# Fitting an antibody to a strand surface of RBM12

This site on human RNA-binding protein 12 (RBM12) poses a problem of mixed chemistry. Its strands and adjoining loops place flexible, positively charged side chains beside aromatic rings and polar amides, and a binder must compensate for the water it strips from any polar group it covers. The binder here is an antibody Fv, with each chain numbered sequentially rather than by an antibody convention. All structures and binding effects described are computed, not measured.

Target sequence: FCVYLKGLPFEAENKHVIDFFKKLDIVEDSIYIAYGPNGKATGEGFVEFRNEADYKAALCRHKQYMGNRFIQVHPITK

Starting antibody: VH: QVQLVQSGAEVKKPGASVKVSCKASGYTFTSYYMNWVRQAPRQGLEWMGMIQPSEGETRLNQKFKDRVTMTRDTSTSTVYMELSSLRSEDTAVYYCARSGYETGDSYFDYWGQGTLVTVSS VL: DIVMTQTPLSLSVTPGQPASISCRSSESLLDTDGETYFYWYLHKPGQPPQLLIYLGSNRASGVPDRFSGSGSGTDFTLKISRVEAEDVGVYYCMQSYEVPKTFGGGTKVEIK

In silico complex, binder last:
Amino acid sequence: FCVYLKGLPFEAENKHVIDFFKKLDIVEDSIYIAYGPNGKATGEGFVEFRNEADYKAALCRHKQYMGNRFIQVHPITK
Amino acid sequence: QVQLVQSGAEVKKPGASVKVSCKASGYTFTSYYMNWVRQAPRQGLEWMGMIQPSEGETRLNQKFKDRVTMTRDTSTSTVYMELSSLRSEDTAVYYCARSGYETGDSYFDYWGQGTLVTVSS
Amino acid sequence: DIVMTQTPLSLSVTPGQPASISCRSSESLLDTDGETYFYWYLHKPGQPPQLLIYLGSNRASGVPDRFSGSGSGTDFTLKISRVEAEDVGVYYCMQSYEVPKTFGGGTKVEIK
Repeated sequence: FCVYLKGLPFEAENKHVIDFFKKLDIVEDSIYIAYGPNGKATGEGFVEFRNEADYKAALCRHKQYMGNRFIQVHPITK
Repeated sequence: QVQLVQSGAEVKKPGASVKVSCKASGYTFTSYYMNWVRQAPRQGLEWMGMIQPSEGETRLNQKFKDRVTMTRDTSTSTVYMELSSLRSEDTAVYYCARSGYETGDSYFDYWGQGTLVTVSS
Repeated sequence: DIVMTQTPLSLSVTPGQPASISCRSSESLLDTDGETYFYWYLHKPGQPPQLLIYLGSNRASGVPDRFSGSGSGTDFTLKISRVEAEDVGVYYCMQSYEVPKTFGGGTKVEIK
């Protein structure tokens, strides 16, 4: 049960992803934040959820804000 | 059928507070952000902040952070904007405006009719 | 905060002639999703503002095709191919790339 994240703030860290999905049962060590070749965040990432109910709830947080930026939450298939 | 209906005009003295309501209908209230935008006489548009009605979380323009409170009542599909410590420069028309939440649309597609707040001694 | 700078401050246009309004943002509005979080609104007297152009260049529903938006990154243009009397009002650009959402200072369009 993985989601794809877009629009992450340049300064995003795992703790910000955890807080964004607070009250949901995330797999914390699955959190991935992508960086480009220049060391700057690309705004992309992903995270896994332990059950389907929390995965569906995570998708409903699409376009909610992390800091000053809204982020996109998309389903992915493996 | 989307409709945003605001409370009526208000006249206030400096130092008072005003609370403007915006009642939404014709859509799923908790699925969209509600924004507040004001326009002072002979001035441009100014975004004051927004509320996500499902959990009540707000993002406020730092300019107003100490003086503005935004709340909602999901049972009546109504949002409120309260501005405290009013000054004469707060005289303006205050609009509520809906913006996208799930669709990726971040523009204001529906607006309330506006509420004139006059601050004078 | 992202500053939005509009030019000109006002236009006086002969009916049927073209008009062009520019807006420049202090930071790029192009996001990693390929979308540009830039908008044009028209504020007619006695009405709430109305959306004209969303996400850079898309016309909103019911907006006549004489309105077109173009631009990229930081530089944006609204064109009206033939100005009509109903187009009178103040035009505002806006960004929603980040909070706070910010508007340009406005461009007043009049018929001469």

Each mutant is made from the working design, the best variant so far, and compared with it.

## The CDR-L3 loop and its neighbours

The first mutant, light-chain E98D/K101I, has reduced predicted binding. It shortens an acidic side chain in CDR-L3 and exchanges a positive charge for a branched hydrocarbon. Neither it nor the starting antibody can be placed reliably on the target, so contacts offer no explanation.

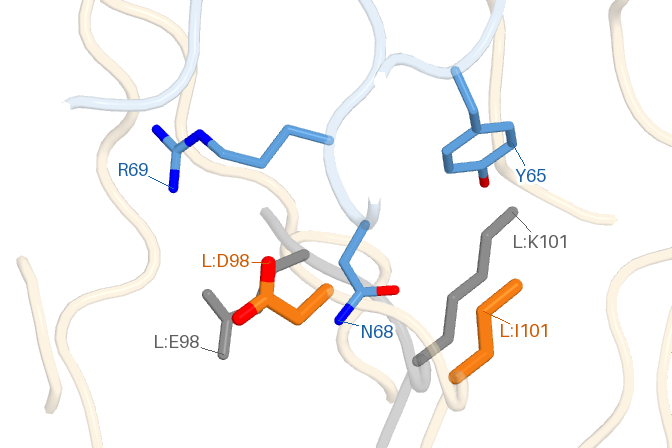
Light-chain E98D/K101I with target Y65, N68 and R69, showing old side chains in gray, new ones in orange and target residues in blue. In every panel, a dashed line is a polar contact in that particular model; the description keeps to bonds found in a majority of the models.

Light-chain Y97T/K101W also reduces predicted binding. The loop loses an aromatic side chain at one position and gains a larger one at another. The binding geometry remains uncertain, and the effects of the two replacements cannot be separated.

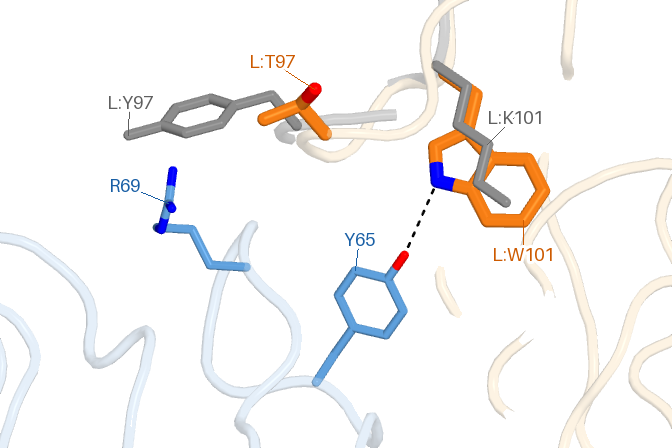
Light-chain Y97T/K101W with target Y65 and R69.

With heavy-chain E102S and light-chain Y97D together, predicted binding is again reduced. This mutant removes an acid from CDR-H3 and introduces one in CDR-L3, but yields no dependable structure to interpret. The starting antibody remains the working design.

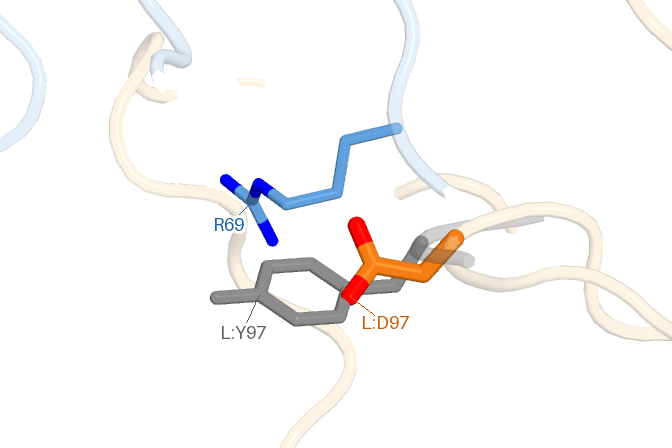
Light-chain Y97D with target R69.

Light-chain D31F/K101Y improves predicted binding and becomes the working design. The model now settles into a defined orientation. In CDR-L1, light-chain F31 lies against target G7, R69, F70 and Q72, while in CDR-L3, light-chain Y101 forms a hydrogen bond with target Y65.

Both replacements trade a charge for a ring. Phenylalanine plausibly covers the surface around a glycine and another phenylalanine better than a strongly hydrated aspartate can, and tyrosine presents its hydroxyl on a rigid support. This mutant alone cannot show how much each contributes.

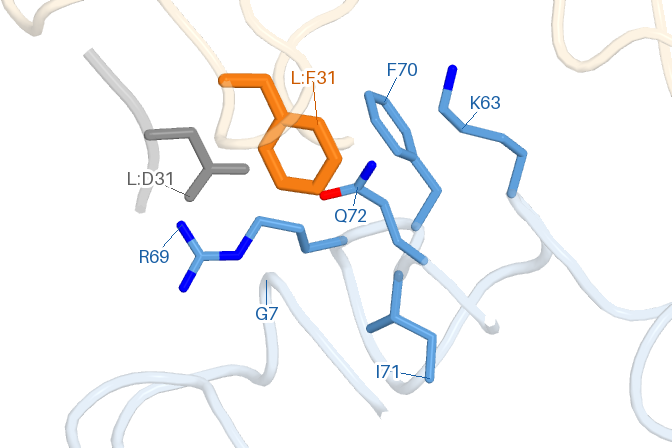
Light-chain D31F with target G7, K63, R69, F70, I71 and Q72.

## Light-chain contacts with target Q72 and Y65

Predicted binding is greatly reduced by light-chain T32R. The original threonine forms a hydrogen bond with target Q72, whereas with arginine the complex no longer has a reliable arrangement. A long side chain may fit poorly where a short polar one reaches its partner.

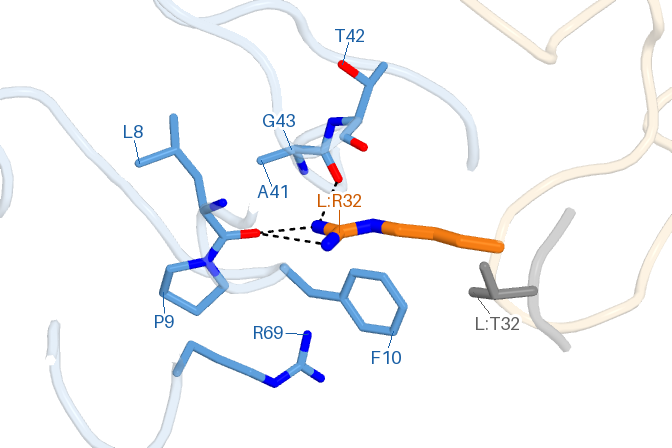
Light-chain T32R, with the old binder superimposed on the new pose, near target L8, P9, F10, A41, T42, G43 and R69.

The light-chain T32Q/Y101K mutant likewise shows greatly reduced predicted binding. It replaces the residues that bond to target Q72 and Y65, and its placement becomes uncertain. Glutamine can form hydrogen bonds but is longer than threonine, and lysine restores the starting charge. Either replacement, or both, could be responsible.

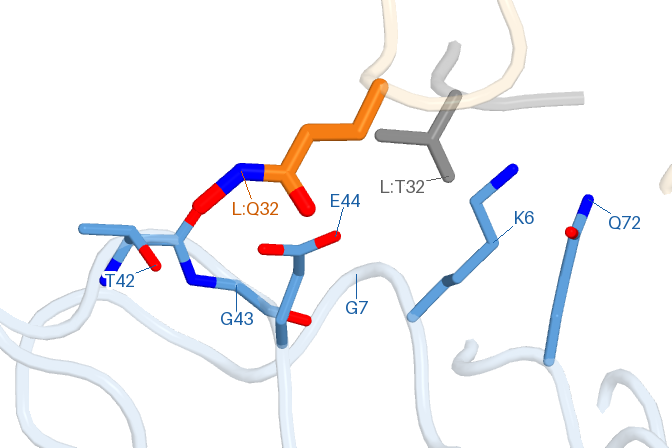
Light-chain T32Q with target K6, G7, T42, G43, E44 and Q72.

On its own, light-chain Y101I reduces predicted binding. Isoleucine cannot make the hydrogen bond to target Y65 and finds no lasting contact. Elsewhere, light-chain F31 shifts from target R69 to I71, the backbone of light-chain T32 bonds to target Q72, and light-chain E98 forms a salt bridge with target R69. These gains do not compensate, which suggests that the tyrosine's reach and hydroxyl matter.

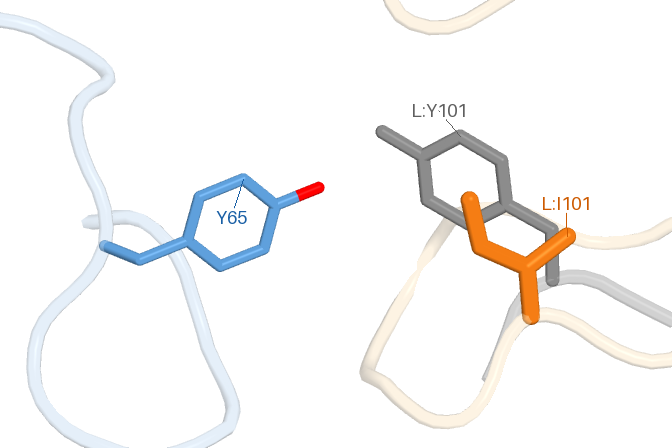
Light-chain Y101I with target Y65.

## CDR-H3 and CDR-L1 along the target strands

Heavy-chain S106Y gives improved predicted binding and is carried forward. Serine at this CDR-H3 position has no persistent partner on the target. Tyrosine reaches the backbone of target K63 with a hydrogen bond and rests against target Y65 and F70, so it probably serves both the polar and the aromatic parts of this patch.

The surrounding contacts adjust as well. The backbones of heavy-chain Y101 and G104 gain hydrogen bonds to target Q64 and K63, respectively. Light-chain Y37 takes over from light-chain D33 in packing against target K63, and heavy-chain R59 loses its bond to the backbone of target Y65.

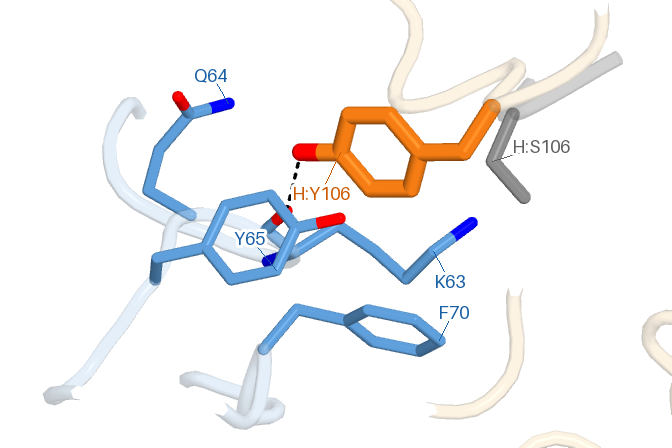
Heavy-chain S106Y with target K63, Q64, Y65 and F70.

For light-chain T32E, predicted binding is greatly reduced. Glutamate exchanges the hydrogen bond to target Q72 for a salt bridge with target R69. Although some contacts with target Y65 are gained, heavy-chain Y33 loses its packing there, light-chain Y97 loses its packing against target R69, and heavy-chain G104 loses its bond to target K63.

Every mutant with a longer residue at light-chain position 32 has fared badly, whether that residue is positive, neutral or negative. Size and hydrogen-bond geometry therefore seem more important here than charge.

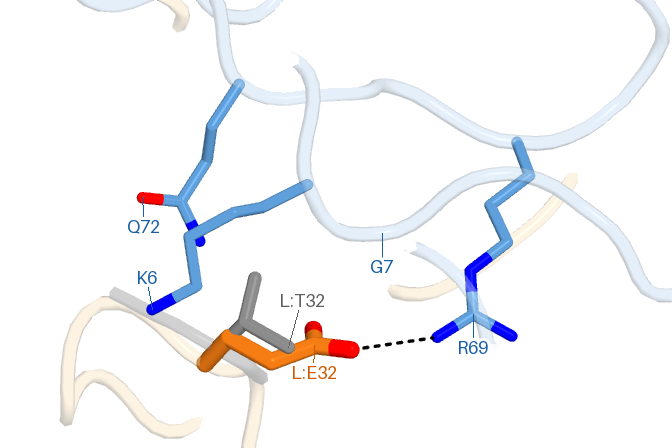
Light-chain T32E with target K6, G7, R69 and Q72.

## CDR-L3 beside target N68 and R69

Light-chain V99I leaves predicted binding essentially unchanged, and valine is kept. Both residues touch target Y65 and N68 and share a backbone-to-backbone hydrogen bond with the latter. Light-chain T32 and D33 gain contacts with target K6 and Q72, while heavy-chain Y33 and Y101 lose theirs with target Y65 and Q64. These shifts may roughly cancel.

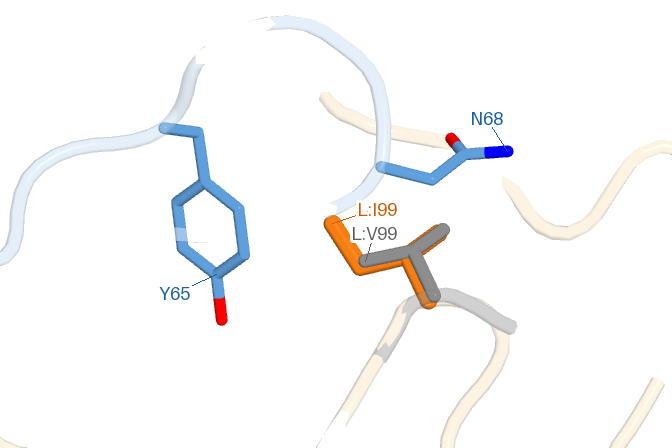
Light-chain V99I with target Y65 and N68.

With light-chain V99L, predicted binding is improved, and leucine joins the working design. It keeps the same partners and backbone bond as valine, while heavy-chain Y33 loses contact with target Y65, so the contacts do not explain the gain. Leucine branches farther from the backbone than valine or isoleucine and may simply fit this surface more comfortably.

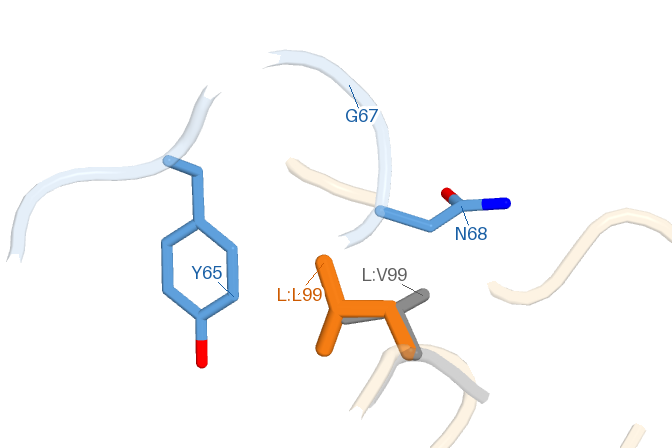
Light-chain V99L with target Y65, G67 and N68.

The light-chain E98S replacement reduces predicted binding. In the working design, the glutamate forms a salt bridge with target R69, whereas the short, neutral serine only grazes target N68. Heavy-chain Y33 regains target Y65 and light-chain F31 meets target R69, but this packing apparently cannot make up for the charge pair.

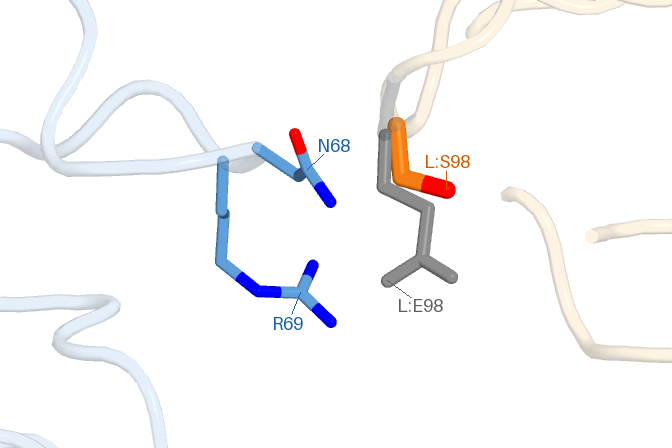
Light-chain E98S with target N68 and R69.

Combining heavy-chain M50I with light-chain E98Q greatly reduces predicted binding. Glutamine still lies against target R69 but cannot form the salt bridge. In CDR-H2, methionine reaches target Y65, and the shorter isoleucine makes no stable contact. New hydrogen bonds from heavy-chain Y33 to target Q64 and from the light-chain Y97 backbone to target R69 do not rescue the mutant. The result fits a preference for an acid at light-chain position 98, although the share due to the lost methionine is unknown.

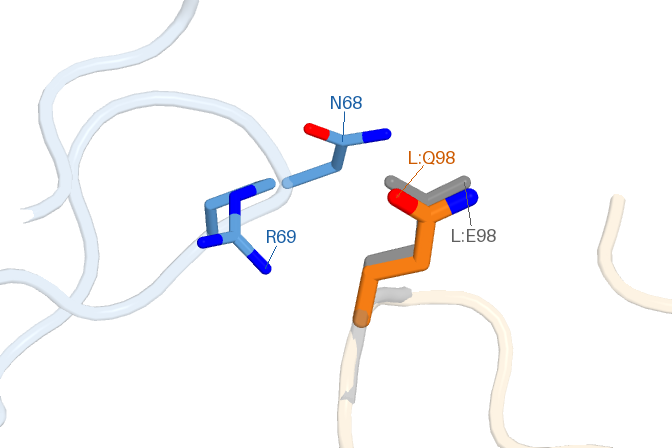
Light-chain E98Q with target N68 and R69.

## CDR-L1 over target G7 and F70

Predicted binding is greatly reduced in the light-chain F31H mutant. Phenylalanine spans target G7, F70 and Q72. Histidine retains only F70, adding a hydrogen bond to its backbone. Light-chain Y97 loses its bond to target R69, while light-chain E27 gains a salt bridge there and the light-chain T32 backbone bonds to target K6 and Q72. The likely lesson is that a broad, nonpolar ring is worth more here than the added polar contacts.

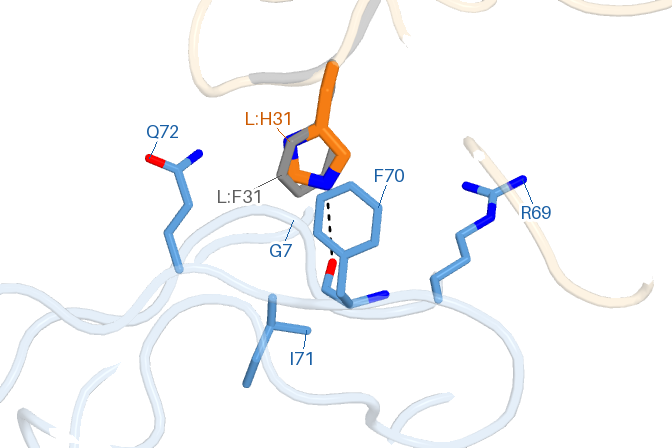
Light-chain F31H with target G7, R69, F70, I71 and Q72.

## The interface as a whole

The best design of the series carries heavy-chain S106Y and light-chain D31F/V99L/K101Y. Its predicted binding is greatly improved over that of the starting antibody, and its interface is modelled with moderate confidence.

Final antibody: VH: QVQLVQSGAEVKKPGASVKVSCKASGYTFTSYYMNWVRQAPRQGLEWMGMIQPSEGETRLNQKFKDRVTMTRDTSTSTVYMELSSLRSEDTAVYYCARSGYETGDYYFDYWGQGTLVTVSS VL: DIVMTQTPLSLSVTPGQPASISCRSSESLLFTDGETYFYWYLHKPGQPPQLLIYLGSNRASGVPDRFSGSGSGTDFTLKISRVEAEDVGVYYCMQSYELPYTFGGGTKVEIK

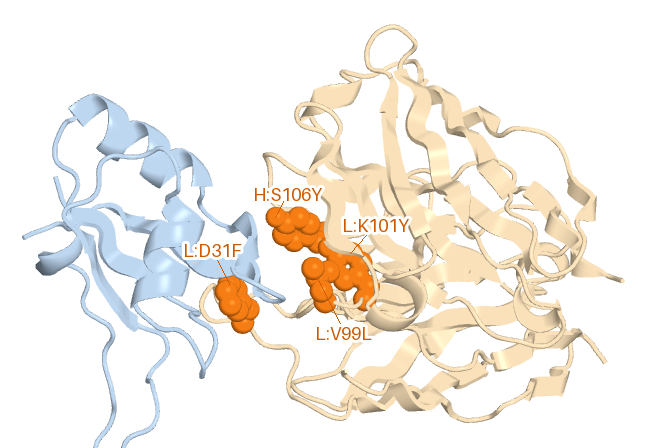
The final complex, with the target in pale blue, the binder in pale orange and side chains that differ from the start as orange spheres.

The predictions favor aromatic side chains around target Y65 and F70: phenylalanine at light-chain position 31 for nonpolar cover, and tyrosines at heavy-chain 106 and light-chain 101 for reach and hydrogen bonding. Leucine is preferred at light-chain 99, beside target Y65 and N68, and heavy-chain M50 and R59 add packing against target Y65.

Around these residues, they favor a compact threonine at light-chain 32 for target Q72 and a glutamate at light-chain 98 for target R69. In the model, light-chain Y97 also holds target R69, while light-chain D33 and Y37 engage target K63. The changes to avoid are lengthening light-chain 32, neutralizing light-chain 98, putting a smaller polar ring at light-chain 31 and removing the tyrosine at light-chain 101, even when new hydrogen bonds or salt bridges appear in exchange.